# Reading a Binder Interface on 5-Hydroxyisourate Hydrolase, One Substitution at a Time

The target is 5-hydroxyisourate hydrolase from the Terrabacteria group, an enzyme of urate breakdown; the chain used here may be one domain of it. The binder is a small helical protein of 81 residues. Every structure and every outcome below comes from a computational prediction, and none has been measured in the laboratory.

Target sequence: MSLSTHVLDAALGRPAAGVAVALTAPDGTVREGVTDDDGRIGDLAPGALPGGTYRLRFDTGSYFSATGQAGFYPEVVVAVTVDADRPHTHVPLLLSPFSYSTYRGS

Starting binder sequence: GESLFELLLEFQIFAQSDPSDEELEKMIDKILDAVEKTDDPEEGQKVLFLLYQIMEDMGLIADFEEQVKRIERLMERFEKQ

Predicted starting complex, target first:
Amino acid sequence: MSLSTHVLDAALGRPAAGVAVALTAPDGTVREGVTDDDGRIGDLAPGALPGGTYRLRFDTGSYFSATGQAGFYPEVVVAVTVDADRPHTHVPLLLSPFSYSTYRGS
Amino acid sequence: GESLFELLLEFQIFAQSDPSDEELEKMIDKILDAVEKTDDPEEGQKVLFLLYQIMEDMGLIADFEEQVKRIERLMERFEKQ
């Protein structure tokens, strides 16, 4: 397991389940996943990842619509540097209707 | 004063500045002190949940066992309200 994410709904105070996430590798290949009941995708990119710039696209608009929230973000896109020498990269998203934070997890 | 959510956001931002364990402990304790005094148990419950999840995502759970136990006790208290 080499890349994971965790989405938290800060307005509702719970995991953001059912968020579609697309991971685009430096070579343009795409892997997709959906957050589970705990708001997690544990192995969005299983196996060793080449180093470089990866982009996560979170379909936050569909999530806000499904949960009855009026959100500012039809999507959130986060570019991260993956270091091939690290065993794992964890990219959490703390999501509110009009604000988000992301940070490097462990 | 600051709302519980504002304190949580300060912690999340501060934790990304490579602080010492002592500095993190003080910030966590500040949040827990405020949650303990809140008149809004629903908000308190949300903030406790988010604090735990942020700590877990940052790999801090094992380093702050006393604070984690306090989070658990406060969550149990609010579940009965």

The target's site mixes two kinds of surface. Target residues H6, R40 and H90 offer polar, potentially positive chemistry, while L8, P92 and the small residues A10 and G13 offer greasier ground. Near the end of the chain, Y103 adds an aromatic ring and S106 an exposed backbone.

The starting binder meets this site with two helices. From helix 1, binder F5 packs against target A10, and Q12 and Q16 against Y103. From helix 3, binder F49 and L50 cover the region around L8 and G13, Q53 sits on H6 and L8, and E56 and D57 face R40. D57 also reaches H6 and H90. Each step below tests a substitution on the running best, meaning the best design so far.

## Step 1: F5R

Where F5R is made, this binder's predicted affinity climbs, and the substitution is carried forward. Position 5 lies on helix 1, where the phenylalanine packed against target A10. The arginine instead uses its side chain to hydrogen-bond to the backbone of A10. Elsewhere, binder Q53 gains a hydrogen bond to H6. A plausible reason is that a long, polar side chain finds a partner in the exposed backbone here, which a phenylalanine ring cannot do.

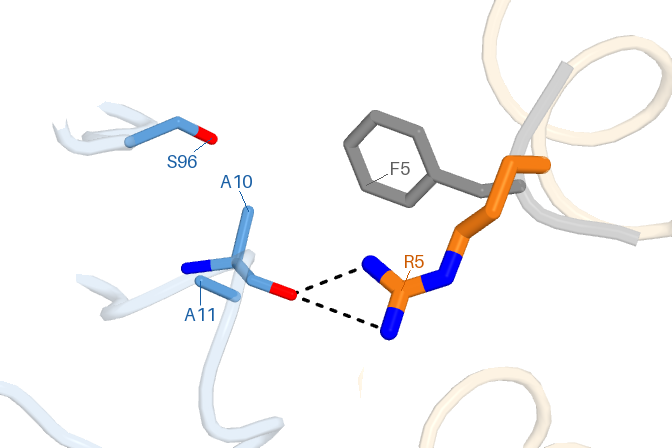
F5R, with the old side chain in gray, the new one in orange and target residues A10, A11 and S96 in blue. Each close-up shows one of several predicted models, with close polar atoms joined by dashes; the text counts only contacts that most of the models share.

## Step 2: I54F

Set against the running best, I54F is predicted to underperform it, so I54 stays. This helix 3 residue packs on target Y103, and the phenylalanine still does. The listed losses lie elsewhere: binder Q12 no longer hydrogen-bonds to S101, and D57 loses both its hydrogen bond to Y103 and its packing there. Perhaps the larger aromatic side chain fits less easily beside Y103 and disturbs its neighbors.

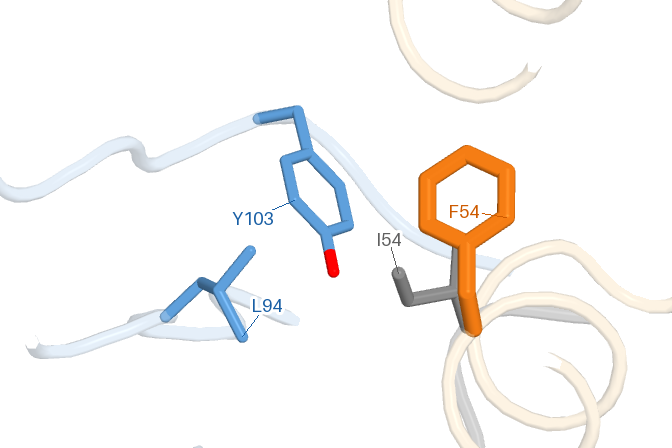
I54F beside target residues L94 and Y103.

## Step 3: D57T

With D57T, the binder appears to bind the target far less tightly, by prediction, and the running best is unchanged. D57, on helix 3, hydrogen-bonds to target H6, H90 and Y103, packs around them and P92, and forms a salt bridge with R40. Its backbone also pairs with that of S106. Threonine keeps the backbone link and some packing on P92 and Y103, but the side chain's polar contacts disappear. Binder Q53 also lets go of H6. The likely cost is the lost negative charge, which suits a neighborhood of arginine and histidines.

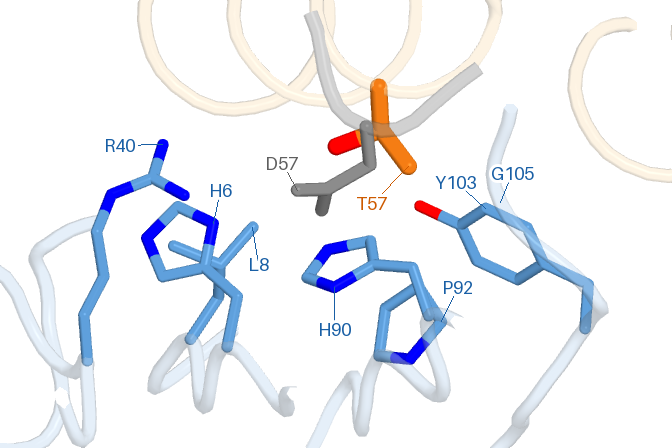
D57T among target residues H6, L8, R40, H90, P92, Y103 and G105.

## Step 4: D57M

Where D57M is made, this binder's predicted affinity slips badly, and D57 is retained. Methionine is greasy and longer than aspartate. It packs on target H6, L8, P92 and Y103, and the backbone link to S106 survives. Even so, the hydrogen bonds to H6, H90 and Y103 and the salt bridge with R40 are gone, and Q53 again loses H6. Binder I54 gains packing on L94. The inference is that added greasy contact does not make up for a missing charge.

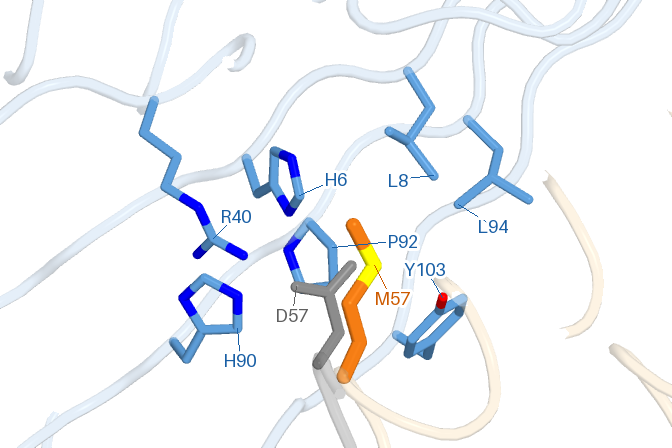
D57M, drawn with target residues H6, L8, R40, H90, P92, L94 and Y103.

## Step 5: K46V

Set against the running best, K46V is predicted to roughly match it; with no gain, it is not carried forward. K46 sits on helix 3 and packs on target L12 and G13. Valine, shorter and uncharged, keeps only G13, while neighboring L50 loses its own contact with G13. The near-tie suggests that the lysine's charge contributes little here.

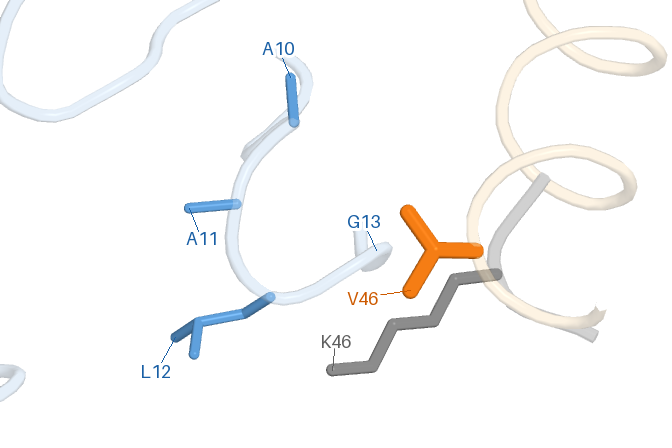
K46V near target residues A10, A11, L12 and G13.

## Step 6: D57V

With D57V, the binder appears to bind the target far less tightly, again by prediction, and D57 remains in the running best. The aspartate's contacts are those described at step 3. For valine, the model offers no placement it trusts, so there are no new contacts to interpret. Valine is uncharged and cannot hydrogen-bond through its side chain, which is consistent with the idea that this spot needs a polar, negative group.

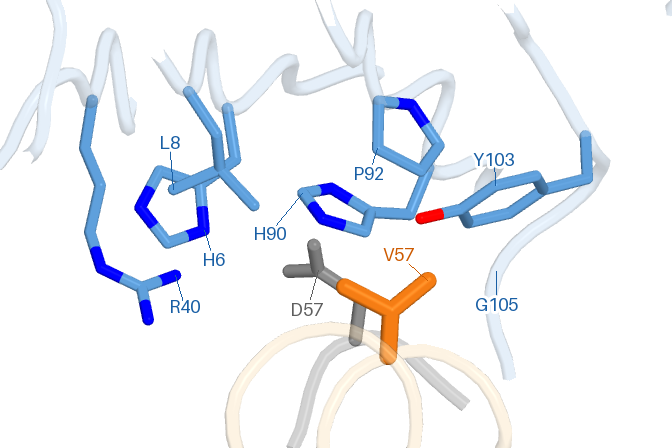
D57V at target residues H6, L8, R40, H90, P92, Y103 and G105.

## Step 7: L50I

Where L50I is made, this binder's predicted affinity slips, and the leucine stays. L50 lies on helix 3 and packs on target L8, A10 and G13. Isoleucine has the same greasy character but branches closer to the backbone. It keeps A10, gives up L8 and G13, and picks up L94, while Q53 loses its hydrogen bond to H6. Since size and polarity hardly change, side-chain shape is the likeliest explanation.

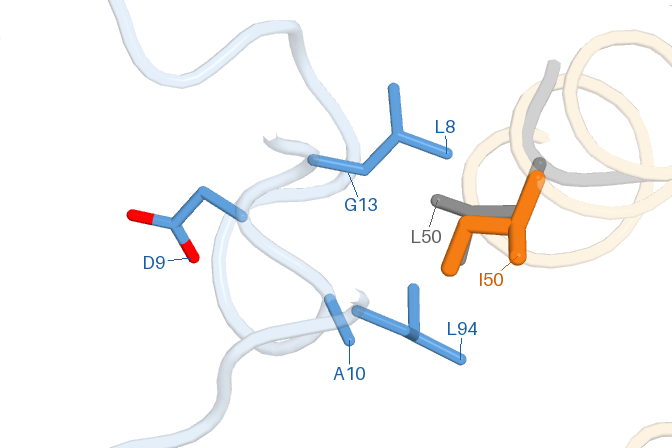
L50I against target residues L8, D9, A10, G13 and L94.

## Step 8: Q53Y

Set against the running best, Q53Y is predicted to underperform it and is set aside. Q53, on helix 3, hydrogen-bonds to target H6 and packs on H6 and L8. Tyrosine holds that packing, adds P15 and gains a hydrogen bond to D38, but loses the one to H6. Binder F49 also loses its contact with L8. The bulky ring may crowd a spot that the slimmer glutamine fills neatly.

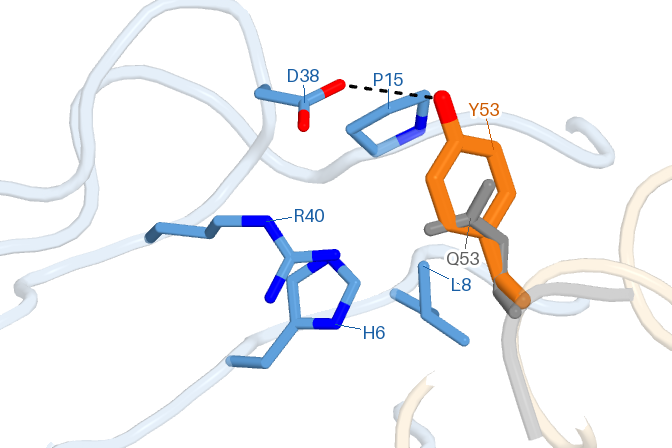
Q53Y with target residues H6, L8, P15, D38 and R40.

## Step 9: Q53E

With Q53E, the binder appears to bind the target more tightly, as predicted, and the substitution joins F5R in the running best. Glutamate is almost the same size as glutamine but carries a negative charge. It keeps the hydrogen bond to target H6 and the packing on H6 and L8, and adds a salt bridge with R40. That new charge pairing is the probable source of the gain.

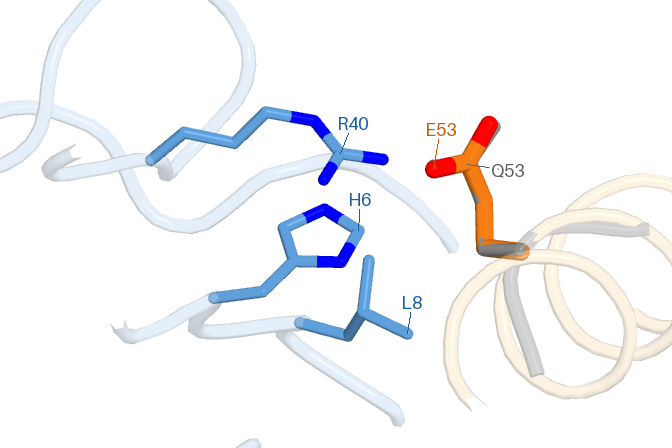
Q53E facing target residues H6, L8 and R40.

## Step 10: F49H

Where F49H is made, this binder's predicted affinity slips a long way, and F49 is kept. On helix 3, the phenylalanine packs across target L8, G13, R14 and P15. Histidine retains packing only on R14, though its side chain gains a hydrogen bond to the backbone of G13. E53 loses its salt bridge with R40, I54 its packing on Y103, and D57 its hydrogen bond to Y103. The smaller, more polar ring probably gives up too much greasy contact for one hydrogen bond to repay.

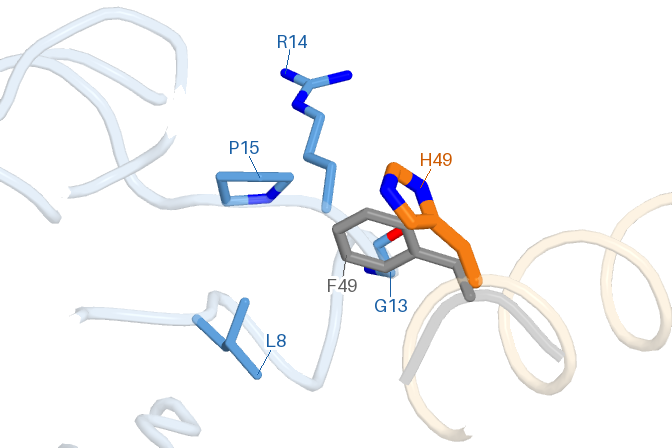
F49H over target residues L8, G13, R14 and P15.

## Step 11: L50V

Set against the running best, L50V is predicted to underperform it by a wide margin, and L50 stays. The leucine now packs on target A10 and G13. Valine, shorter and branched near the backbone, keeps A10, loses G13 and touches L94, the same shift toward L94 seen with isoleucine. D57 gains a salt bridge with R40, but E53 loses its hydrogen bond to H6. Again, the change in shape, here with a loss of size, is the likely cause.

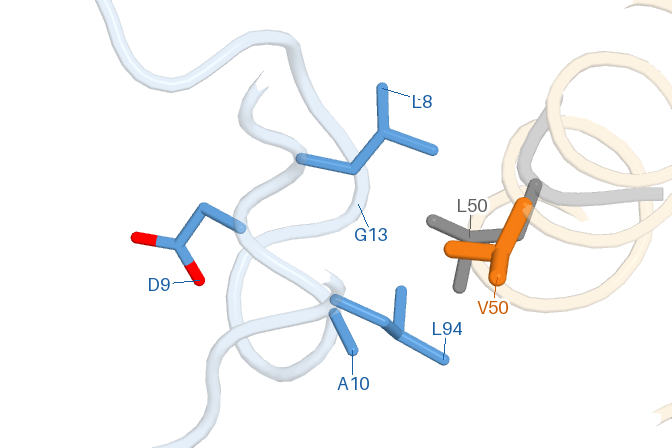
L50V among target residues L8, D9, A10, G13 and L94.

## Step 12: I54F

With I54F, tried again now that E53 is in place, the binder appears to bind the target far less tightly, by prediction, so it is left out. Both side chains pack on target Y103. Q12 loses its hydrogen bond to S101 and its packing on Y103, and D57 loses its hydrogen bond to Y103. As in step 2, the extra bulk may be hard to accommodate; the contacts do not explain why the predicted penalty is larger this time.

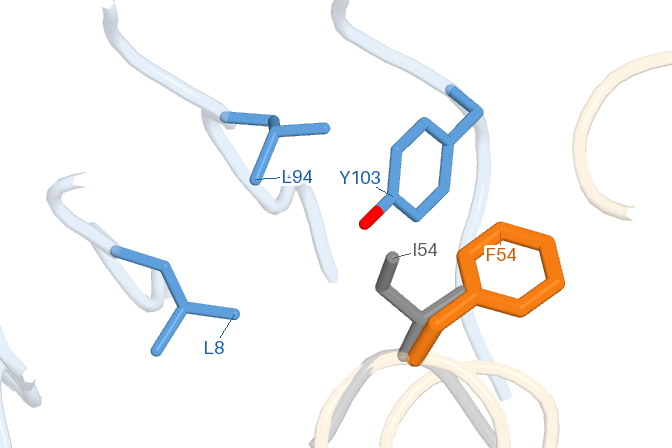
I54F near target residues L8, L94 and Y103.

## Step 13: D57A

Where D57A is made, this binder's predicted affinity slips sharply, and the aspartate is retained. D57 currently hydrogen-bonds to target H6, H90 and Y103 and packs on those residues and P92. Alanine, small and nonpolar, keeps only packing on Y103 and the backbone link to S106. I54 gains L94, but E53 loses H6 and its salt bridge with R40. Removing the charged group is the likely trouble, and the neighboring losses may add to it.

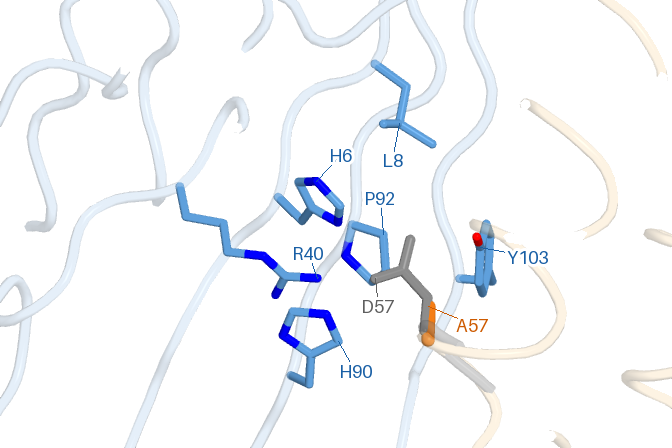
D57A beside target residues H6, L8, R40, H90, P92 and Y103.

## Step 14: K46L

Set against the running best, K46L is predicted to underperform it, so K46 remains. The lysine packs on target L12 and G13, and leucine keeps only G13. Valine showed the same pattern at step 5 with almost no predicted penalty, so these contacts do not explain the difference.

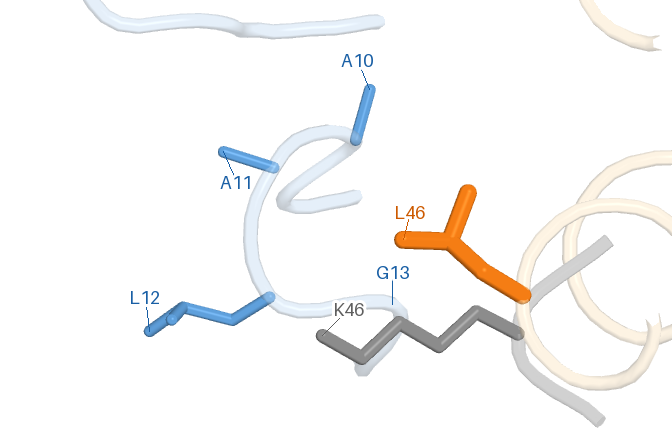
K46L near target residues A10, A11, L12 and G13.

## Step 15: D57Q

With D57Q, the binder appears to bind the target far less tightly, by prediction, and D57 stays. Glutamine is polar but uncharged, and one carbon longer. It preserves much: hydrogen bonds to target H6 and Y103, packing on H6, H90, P92 and Y103, and the backbone link to S106. Missing are the hydrogen bond to H90, E53's contacts with H6 and I54's packing on Y103. Polarity alone seems insufficient, which again points to the negative charge.

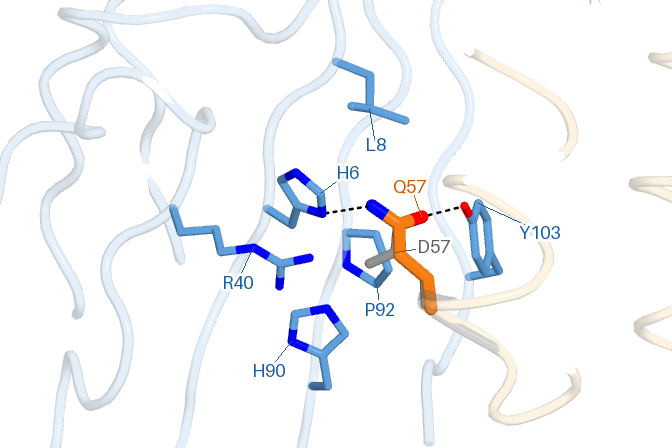
D57Q with target residues H6, L8, R40, H90, P92 and Y103.

## Step 16: Q12I

Where Q12I is made, this binder's predicted affinity climbs, and the substitution is carried forward. Q12, on helix 1, hydrogen-bonds to target S101 and packs on Y103. Isoleucine gives up the hydrogen bond and keeps the packing. A greasy side chain probably suits the aromatic Y103 better than a polar one does, enough to outweigh the lost bond.

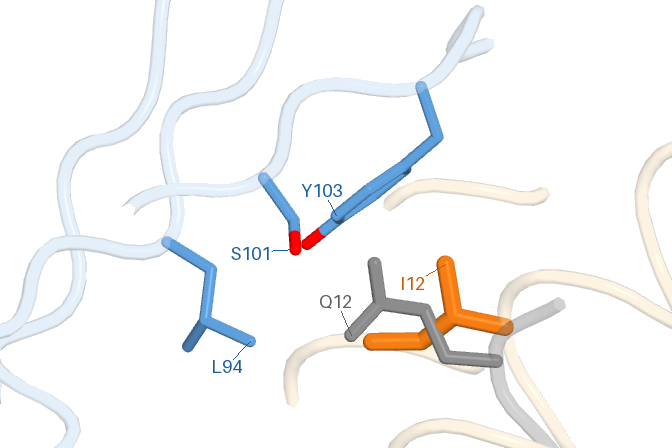
Q12I at target residues L94, S101 and Y103.

## Step 17: I54D

Set against the running best, I54D is predicted to underperform it by a wide margin and is not kept. The isoleucine packs on target Y103, whereas the aspartate makes only marginal contact. Q16 loses its hydrogen bond to the backbone of R104, E53 its salt bridge with R40, and D57 its hydrogen bond to Y103. A charged, less greasy side chain is likely a poor match for this aromatic contact.

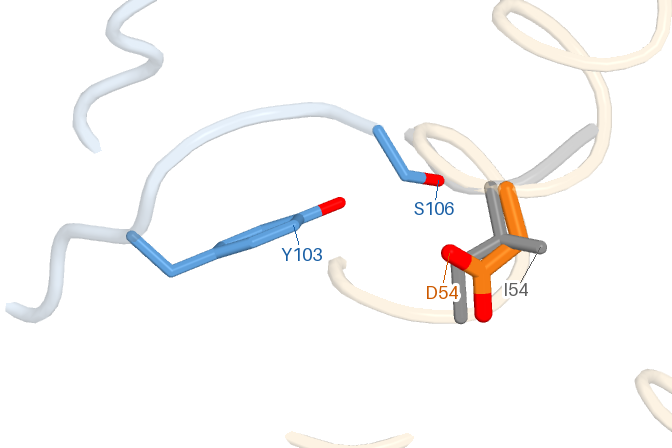
I54D near target residues Y103 and S106, with the old binder laid onto the new pose.

## The final design

The overall best design carries F5R, Q53E and Q12I, and is predicted to bind far more tightly than the starting binder.

Final binder sequence: GESLRELLLEFIIFAQSDPSDEELEKMIDKILDAVEKTDDPEEGQKVLFLLYEIMEDMGLIADFEEQVKRIERLMERFEKQ

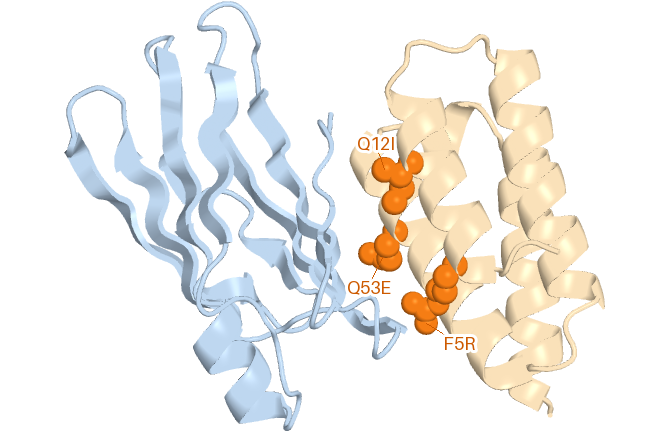
The whole final complex, with the target in pale blue, the binder in pale orange and the side chains that differ from the start as orange spheres.

## What this target wants from a binder

The predictions favor a negatively charged patch on helix 3, facing the target's H6, R40 and H90. Position 57 is the clearest case: aspartate outranks threonine, methionine, valine, alanine and glutamine, each by a wide margin. The backbone link to S106 persists in four of those five variants, so it cannot rescue the position alone. At position 53, glutamate is favored over glutamine, and bulky tyrosine is best avoided.

Beside this patch, the predictions favor well-fitted greasy side chains. Position 49 wants phenylalanine rather than histidine over L8, G13, R14 and P15. Position 50 wants leucine; isoleucine and valine both shift toward L94 and score worse. Around Y103, isoleucine is favored at positions 12 and 54, while phenylalanine or aspartate at 54 is disfavored.

At the edge, arginine at position 5 is preferred to phenylalanine, probably for its hydrogen bond to the backbone of A10. Position 46 is more tolerant: valine roughly ties with lysine, though leucine does worse for reasons that remain unclear. Binder residues Q16, E56 and M58 also touch the target but were never varied, so their importance is untested.

The broad lesson is to match charge with charge and grease with grease, and to check the neighbors: many of the disfavored substitutions also coincide with lost contacts at other binder positions.